# Fitting a nanobody to the RGS domain of roco10

A helical surface that mixes nonpolar and charged side chains poses a double problem: a binder must cover the greasy patches without burying polar groups that have no partner. Here that surface belonged to the RGS domain of roco10, a probable inactive serine/threonine-protein kinase from Dictyostelium discoideum.

Target sequence: MVVLNNKQSTTYKAFYTHMQSEFNEENLMFYEAIKTFKSLPNQTPDDREIIKIQSKKIYQVFIGENAPKEINLPFLLKKELKNKIDFPDGPSVTVFNDTLTFVISSIEDSFHRFKFTVPTTNKNG

Starting nanobody: EVQLLESGGGLVQPGGSLRLSCAASGFPLLLFAMSWVRQAPGKGPEWVSGIDLFDGKTYYADSVQGRFTISRDNSKNTLYLQMNSLRAEDTAVYYCARHYLLDFPPPGNLRYLSSRGQGTLVTVSS

Folding the sequences together gives this model.
């Protein structure tokens, strides 16, 4: 997301506020959670257990029934994701990649609208 | 890039107070679980306090419960630790830390912190 070049301050806050006005901030929350999830260490059995636990937590917060920060996903995508997360050996750090693609499209659409708040054209007033 | 810059440490007498600050850049604080971790001379790191993403629920180690208060100011992208009723055993370098995890790890489990600052020294001495 290129919009975050000045991430701690004005531009990021403005985009976050824009996302809230479209009732879409959950998608940005999910995007950041997945970015962090994919950065988890993945070398030891303890690391793999943490990945399993965190994948279930992400599902509960953003995707599952009555999720407090529910994102809008097709039912089949939710079902496939649940199956992968619940697999006995647990998921890989890439388990949310298909979901992330879906969410990124929505964030990019919102960002394009955010940019269009600047007047573009004037043909004689 | 992610950066965390702690400040506000210093020398204080027992029973005194200090407020630590952590200026975050490169990410919005409200989207991450954040912690204060301290390391006393010659000891391992100890988790002190945490604040949850979004709703801002707060958590404290038993050793500081009732004396320390974690907070954040999302408009300034800054995390705080108000430390009251300070004791000699609170002497440590205090670090602000961002989590990989949506939940806080058990005390002492620093493997899953994605970032921390350089720390600020708090010395509680007569």
């Amino acid at each position: 997301m290129v919009v975050l070049n000045n991430k701690q301050s004005t531009t990021y806050k403005a985009f976050y506020t824009h996302m809230q006005s479209e009732f879409n901030e959950e998608n940005l929350m999910f995007y950041e959670a997945i970015k962090t999830f994919k950065s988890l260490p993945n070398q030891t059995p303890d690391d793999r257990e943490i990945i399993k636990i965190q994948s279930k937590k992400i599902y509960q917060v953003f995707i599952g029934e009555n999720a407090p920060k529910e994102i809008n996903l097709p039912f089949l995508l939710k079902k496939e994701l649940k199956n992968k997360i619940d697999f006995p050996d647990g998921p890989s750090v890439t388990v949310f990649n298909d979901t992330l693609t879906f969410v990124i499209s929505s964030i990019e659409d919102s960002f394009h609208r955010f940019k269009f708040t600047v007047p573009t054209t004037n043909k004689n007033g | 890039e992610v950066q965390l810059l702690e400040s506000g440490g210093g020398l204080v007498q027992p029973g005194g107070s200090l407020r630590l600050s952590c200026a975050a850049s490169g990410f919005p604080l409200l989207l991450f679980a954040m912690s204060w971790v301290r390391q006393a001379p010659g000891k391992g790191p100890e988790w002190v306090s945490g604040i949850d993403l979004f709703d801002g629920k707060t958590y404290y180690a038993d050793s500081v419960q009732g004396r320390f208060t974690i907070s954040r100011d999302n408009s300034k992208n800054t995390l705080y630790l108000q430390m009251n009723s300070l004791r000699a055993e609170d002497t440590a370098v205090y670090y602000c830390a961002r989590h990989y995890l949506l939940d806080f790890p058990p005390p002492g489990n620093l493997r899953y912190l994605s970032s921390r600052g350089q720390g600020t020294l708090v010395t509680v001495s007569s």

All structures and outcomes came from computation, not from measurement. Residues are numbered sequentially along each chain, without an antibody scheme. Each trial altered the template, the best design so far, in its binding loops (CDR1 to CDR3). The starting nanobody could not be placed reliably on the target.

## 1. Gly26Trp and Phe32His

Gly26Trp and Phe32His, both in CDR1, left predicted binding about unchanged. The tryptophan lay against target Gln8 and the histidine grazed target Glu32 and Thr36, but neither swap was kept.

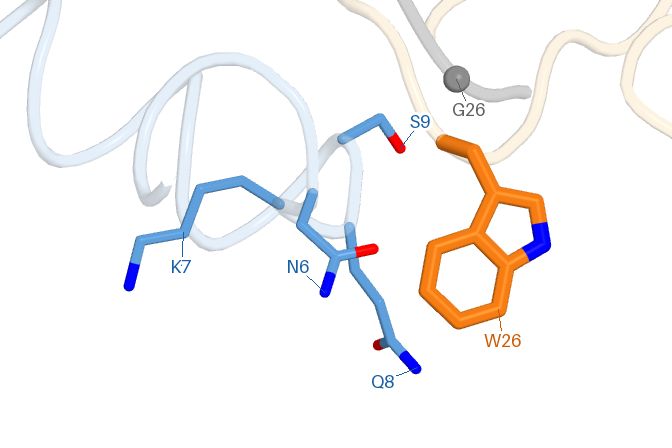
Gly26Trp near target Lys7 and Gln8, with the old side chain gray, the new one orange and target residues blue. Only one of the repeated predictions is pictured each time, with dashes for its possible hydrogen bonds; the text goes by what most predictions agree on, which may be fewer bonds.

## 2. Leu31Ile and Phe54Leu

After Leu31Ile in CDR1 and Phe54Leu in CDR2, the modelled complex was about as stable as before. The isoleucine met target Met29, and the leucine target Val61 and Lys69, without evident gain. The template stayed.

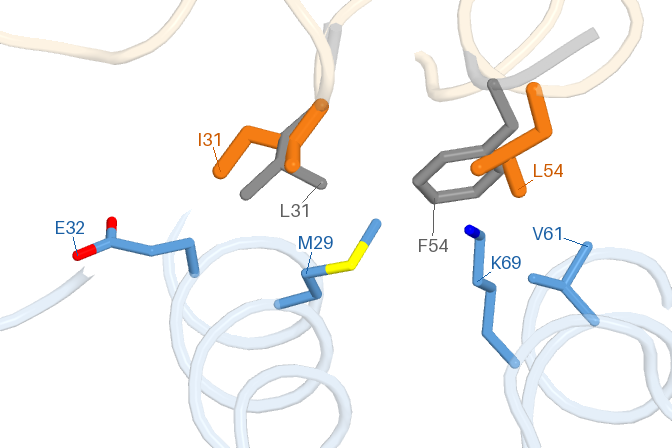
Phe54Leu and Leu31Ile, overlaid near target Met29, Glu32, Val61 and Lys69.

## 3. Phe32Tyr and Tyr100Asn

With Phe32Tyr in CDR1 and Tyr100Asn in CDR3, the binder was predicted to hold the target less firmly. Both swaps added polarity, but no dependable placement emerged to explain the loss.

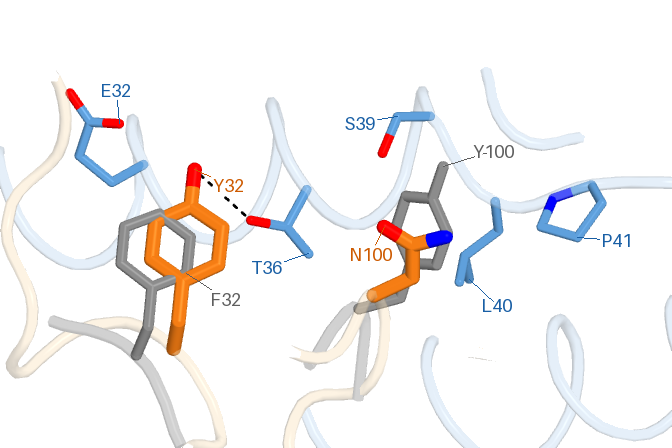
Tyr100Asn and Phe32Tyr near target Glu32, Thr36 and Ser39.

## 4. Gly26Trp and Tyr112Leu

The computed grip of the Gly26Trp and Tyr112Leu variant loosened, and its position remained uncertain. The tryptophan had been tolerated in trial 1, so suspicion fell on removing the ring and hydroxyl from CDR3.

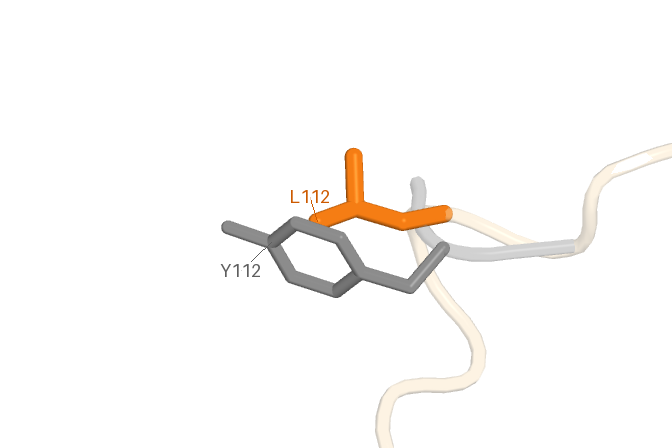
Tyr112Leu in overlay, with no target residue near enough to draw.

## 5. Phe54Tyr and Tyr112Leu

Phe54Tyr, which added a hydroxyl to CDR2, and Tyr112Leu together weakened predicted binding. No contacts could be trusted. A second loss involving Tyr112Leu suggested that this tyrosine mattered, although the swap was never isolated.

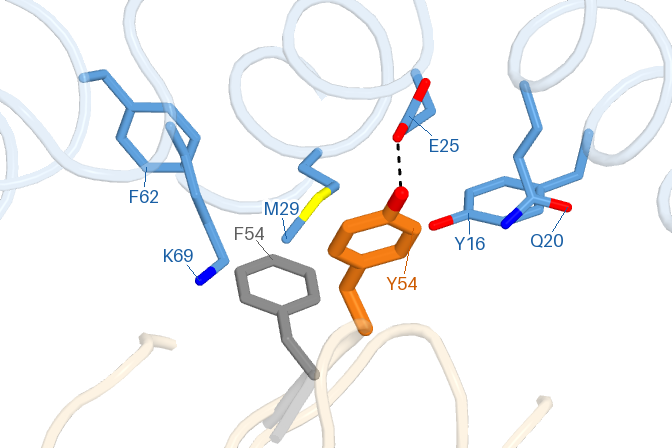
Phe54Tyr near target Tyr16, Met29 and Phe62.

## 6. Leu31Phe, Tyr100Asn and Asp103Asn

Owing to Leu31Phe, Tyr100Asn and Asp103Asn, the modelled complex weakened. CDR1 gained a ring, while CDR3 lost a ring and a negative charge. Without a settled orientation, the cause remained unclear.

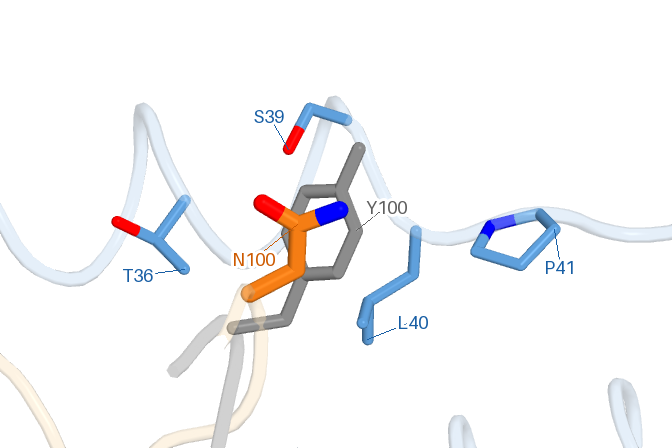
Tyr100Asn near target Thr36, Ser39 and Leu40.

## 7. Pro28Leu, Leu101Glu and Arg111Leu

With Pro28Leu, Leu101Glu and Arg111Leu, the binder was expected to hold less firmly. CDR1 lost a rigid proline and CDR3 became more negative. That might suit a site bearing acidic residues poorly, but no reliable contacts supported the idea.

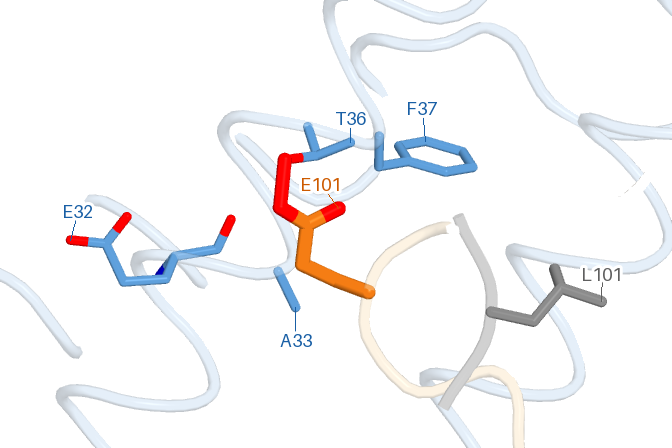
Leu101Glu, overlaid near target Glu32, Ala33, Thr36 and Phe37.

## 8. Leu31Phe and Asp103Thr

The predicted grip of the Leu31Phe and Asp103Thr variant tightened greatly, and it became the template. The binder now took a defined position. Its Phe31 nestled among target Tyr12, Tyr16, Met29 and Glu32, where aromatic and sulfur-bearing neighbours suited a flat ring. Its Thr103 rested against target Lys57 and made a backbone hydrogen bond to target Gln54.

Leu31Phe had also appeared in trial 6, so the ring did not guarantee a gain. It may have needed the threonine, the retained binder Tyr100, or both.

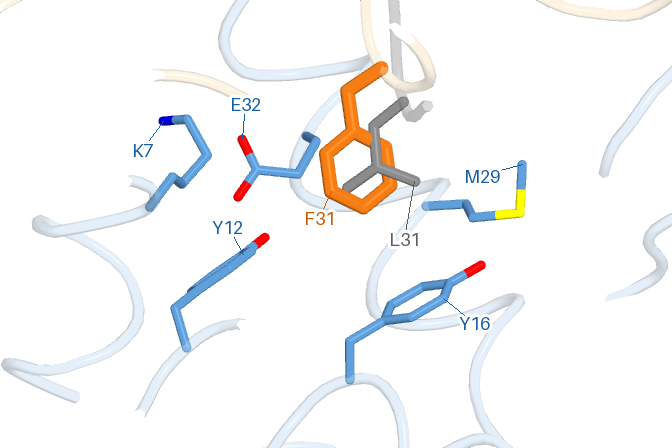
Leu31Phe among target Tyr12, Tyr16, Met29 and Glu32.

## 9. Leu30Ile, Phe54Thr and Tyr112Lys

Leu30Ile, Phe54Thr and Tyr112Lys sharply weakened predicted binding, and the defined placement vanished. Binder Leu30 had only brushed target Tyr16, but Phe54 had covered target Lys57, Val61 and Phe62. Binder Tyr112 had lain against target Pro41, Asp47 and Ile50, hydrogen-bonding to the aspartate. Losing these two rings probably did most of the damage.

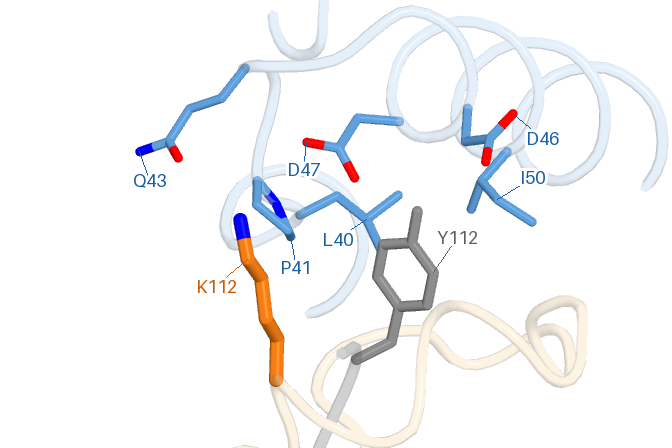
Tyr112Lys, overlaid near target Pro41, Asp47 and Ile50.

## 10. Phe54Leu and Thr103Gly

Owing to Phe54Leu and Thr103Gly, the computed complex weakened. Of the ring's partners, leucine kept only target Val61. Glycine merely skimmed target Gln54 and Lys57, and the backbone hydrogen bond disappeared, perhaps because the loop became more flexible. Binder Pro28, Pro105 and Arg111 also lost contacts.

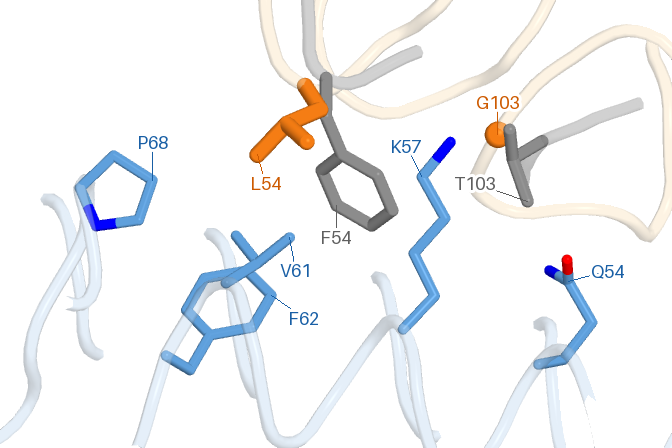
Phe54Leu and Thr103Gly near target Gln54, Lys57, Val61 and Phe62.

## 11. Gly26Leu and Thr103Gln

With Gly26Leu and Thr103Gln, the modelled binder held less firmly. Leucine reached target Gln8, glutamine preserved the threonine's contacts, and binder Tyr100 gained target Thr36. However, binder Pro28, Phe31 and Pro105 parted from target Lys7, Tyr12 and Ile50, respectively. The larger side chains may have shifted the overall fit.

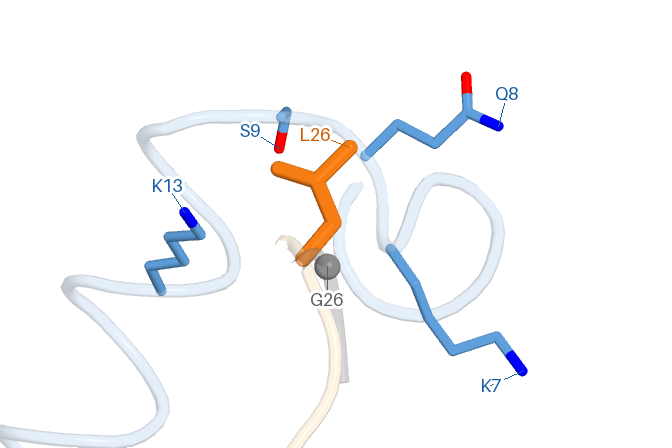
Gly26Leu, overlaid near target Lys7, Gln8 and Ser9.

## 12. Phe31Arg and Leu102Asn

The predicted grip of the Phe31Arg and Leu102Asn variant loosened drastically, leaving no credible placement. Binder Phe31 had occupied the patch around target Tyr12, while Leu102 in CDR3 had contacted target Ala33, Thr36 and Ile58. Charged or polar replacements were presumably costly to bury on these largely nonpolar surfaces.

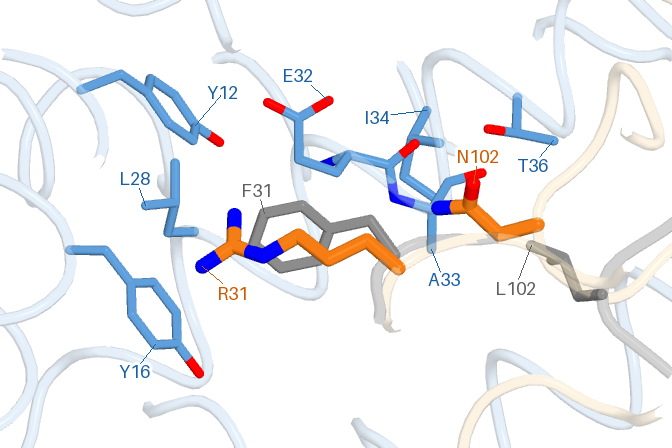
Phe31Arg and Leu102Asn, overlaid near target Tyr12, Tyr16, Ala33 and Thr36.

## 13. Asp55Lys and Tyr100Trp

Asp55Lys and Tyr100Trp greatly weakened computed binding and left the binder's position unresolved. Asp55 in CDR2 had lightly touched target Lys57, so reversing its charge may have caused repulsion. Binder Tyr100 had sat on target Ser39 and Leu40, where tryptophan may have been too bulky.

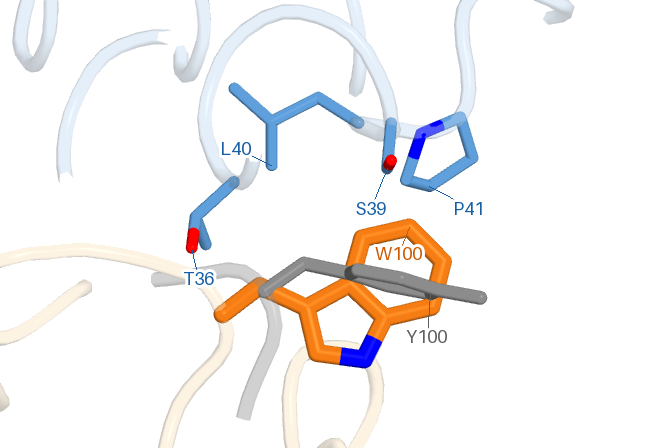
Tyr100Trp near target Ser39, Leu40 and Pro41.

## 14. Tyr100Thr and Tyr112Met

Owing to Tyr100Thr and Tyr112Met, the modelled complex weakened severely and lost its defined arrangement. Threonine offered less reach toward target Ser39 and Leu40, and methionine had no hydroxyl for target Asp47. Either could have contributed.

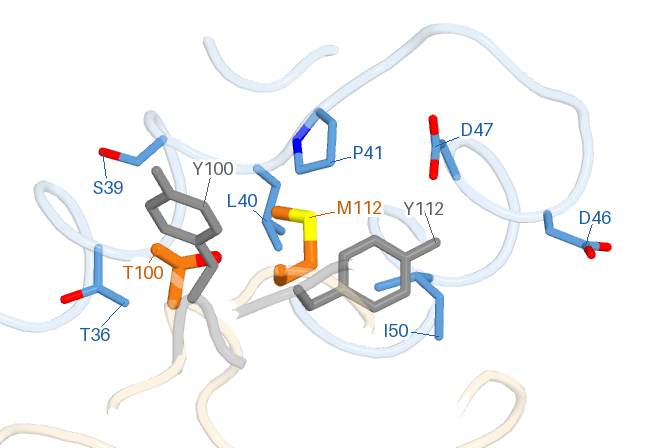
Tyr112Met and Tyr100Thr, overlaid near target Ser39, Pro41, Asp47 and Ile50.

## 15. Gly26Ser, Phe54Leu and Leu102Phe

With Gly26Ser, Phe54Leu and Leu102Phe, the binder was predicted to hold less firmly. Serine scarcely reached target Lys7, and the new leucine traded target Lys57 and Phe62 for Lys69. Binder Phe102 picked up both abandoned residues but lost target Thr36 and the backbone hydrogen bond to target Gln54. Neighbouring CDR3 contacts also shifted, suggesting that the ring displaced the loop.

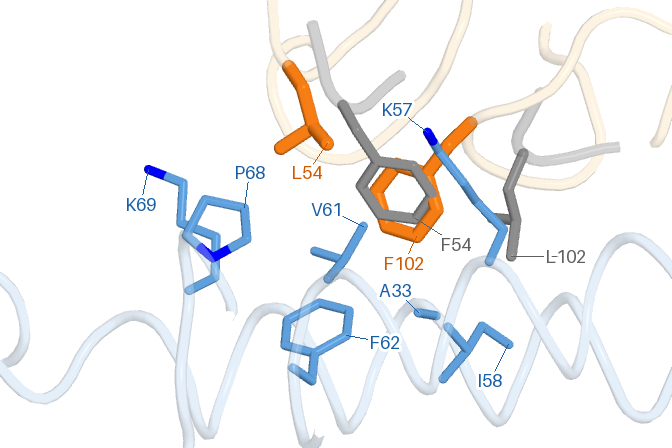
Leu102Phe and Phe54Leu near target Ala33, Ile58, Val61 and Phe62.

## 16. Lys57Ser and Leu113Ile

The computed grip of the binder carrying Lys57Ser in CDR2 and Leu113Ile in CDR3 tightened, making it the template. Neither position steadily touched the target before or after, and binder Pro28 lost target Lys7, so contacts did not explain the gain.

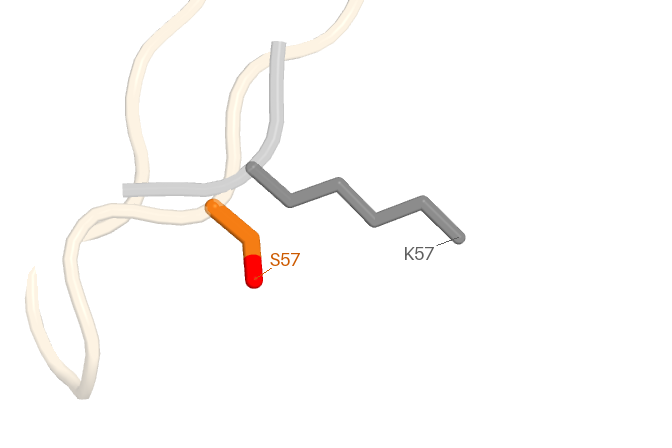
Binder Lys57Ser, with no target residue close enough to show.

## 17. Leu30Ile, Leu53Val and Tyr100Leu

Leu30Ile, Leu53Val and Tyr100Leu strengthened predicted binding and were kept. In CDR1, Ile30 touched target Tyr16 more lightly than the template's leucine had. In CDR2, Val53 gained a faint contact with target Met29. Binder Leu100 retained target Ser39 but released Leu40. These contacts did not account for the improvement, although a ring at position 100 was evidently dispensable.

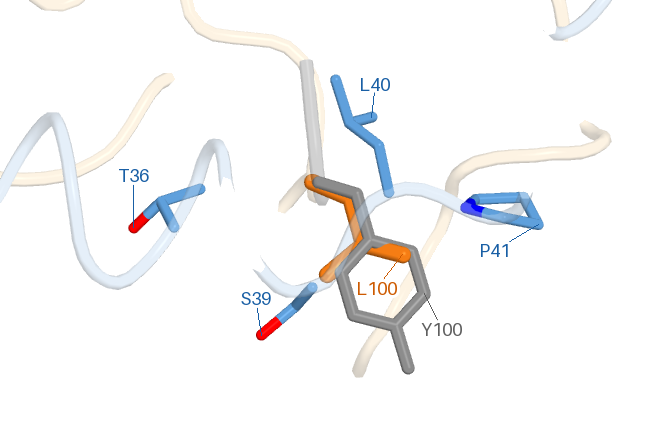
Tyr100Leu near target Thr36, Ser39 and Leu40.

## The resulting design

Trial 17 gave the best design, carrying Leu30Ile, Leu31Phe, Leu53Val, Lys57Ser, Tyr100Leu, Asp103Thr and Leu113Ile. Its predicted binding was far better than the start's, with moderate confidence in the interface.

Final sequence: EVQLLESGGGLVQPGGSLRLSCAASGFPLIFFAMSWVRQAPGKGPEWVSGIDVFDGSTYYADSVQGRFTISRDNSKNTLYLQMNSLRAEDTAVYYCARHLLLTFPPPGNLRYISSRGQGTLVTVSS

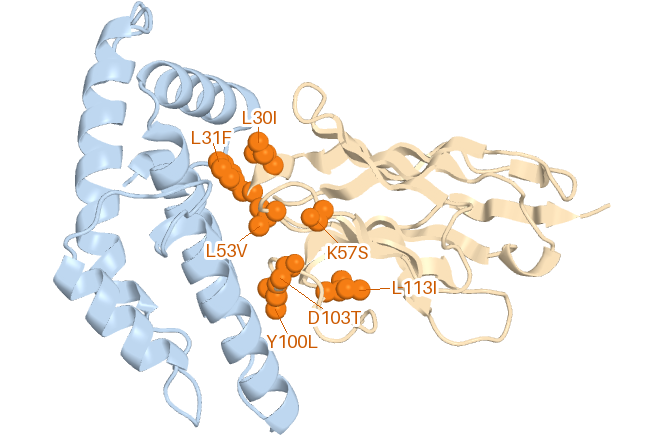
The whole final complex, with the target pale blue, the binder pale orange and side chains differing from the start as orange spheres.

## What this target wants

The predictions favored phenylalanine at binder position 31, against target Tyr12, Tyr16, Leu28, Met29 and Glu32, and at position 54, against target Lys57, Ile58, Val61 and Phe62. In CDR3 they favored Leu102 on target Ala33, Thr36 and Ile58, with both it and Thr103 making backbone hydrogen bonds to target Gln54. Target Asp47 was paired through a salt bridge from binder Arg111 and a hydrogen bond from binder Tyr112, whose ring covered target Pro41 and Ile50. Binder position 100 accommodated leucine or tyrosine.

The predictions disfavored designs with charged or polar residues at binder positions 31, 54 or 102, a ring at 102, lysine at 55, glycine at 103, or a replacement for Tyr112. The same held for asparagine, threonine or tryptophan at 100. Because swaps always came in groups, each single-position preference remains an inference.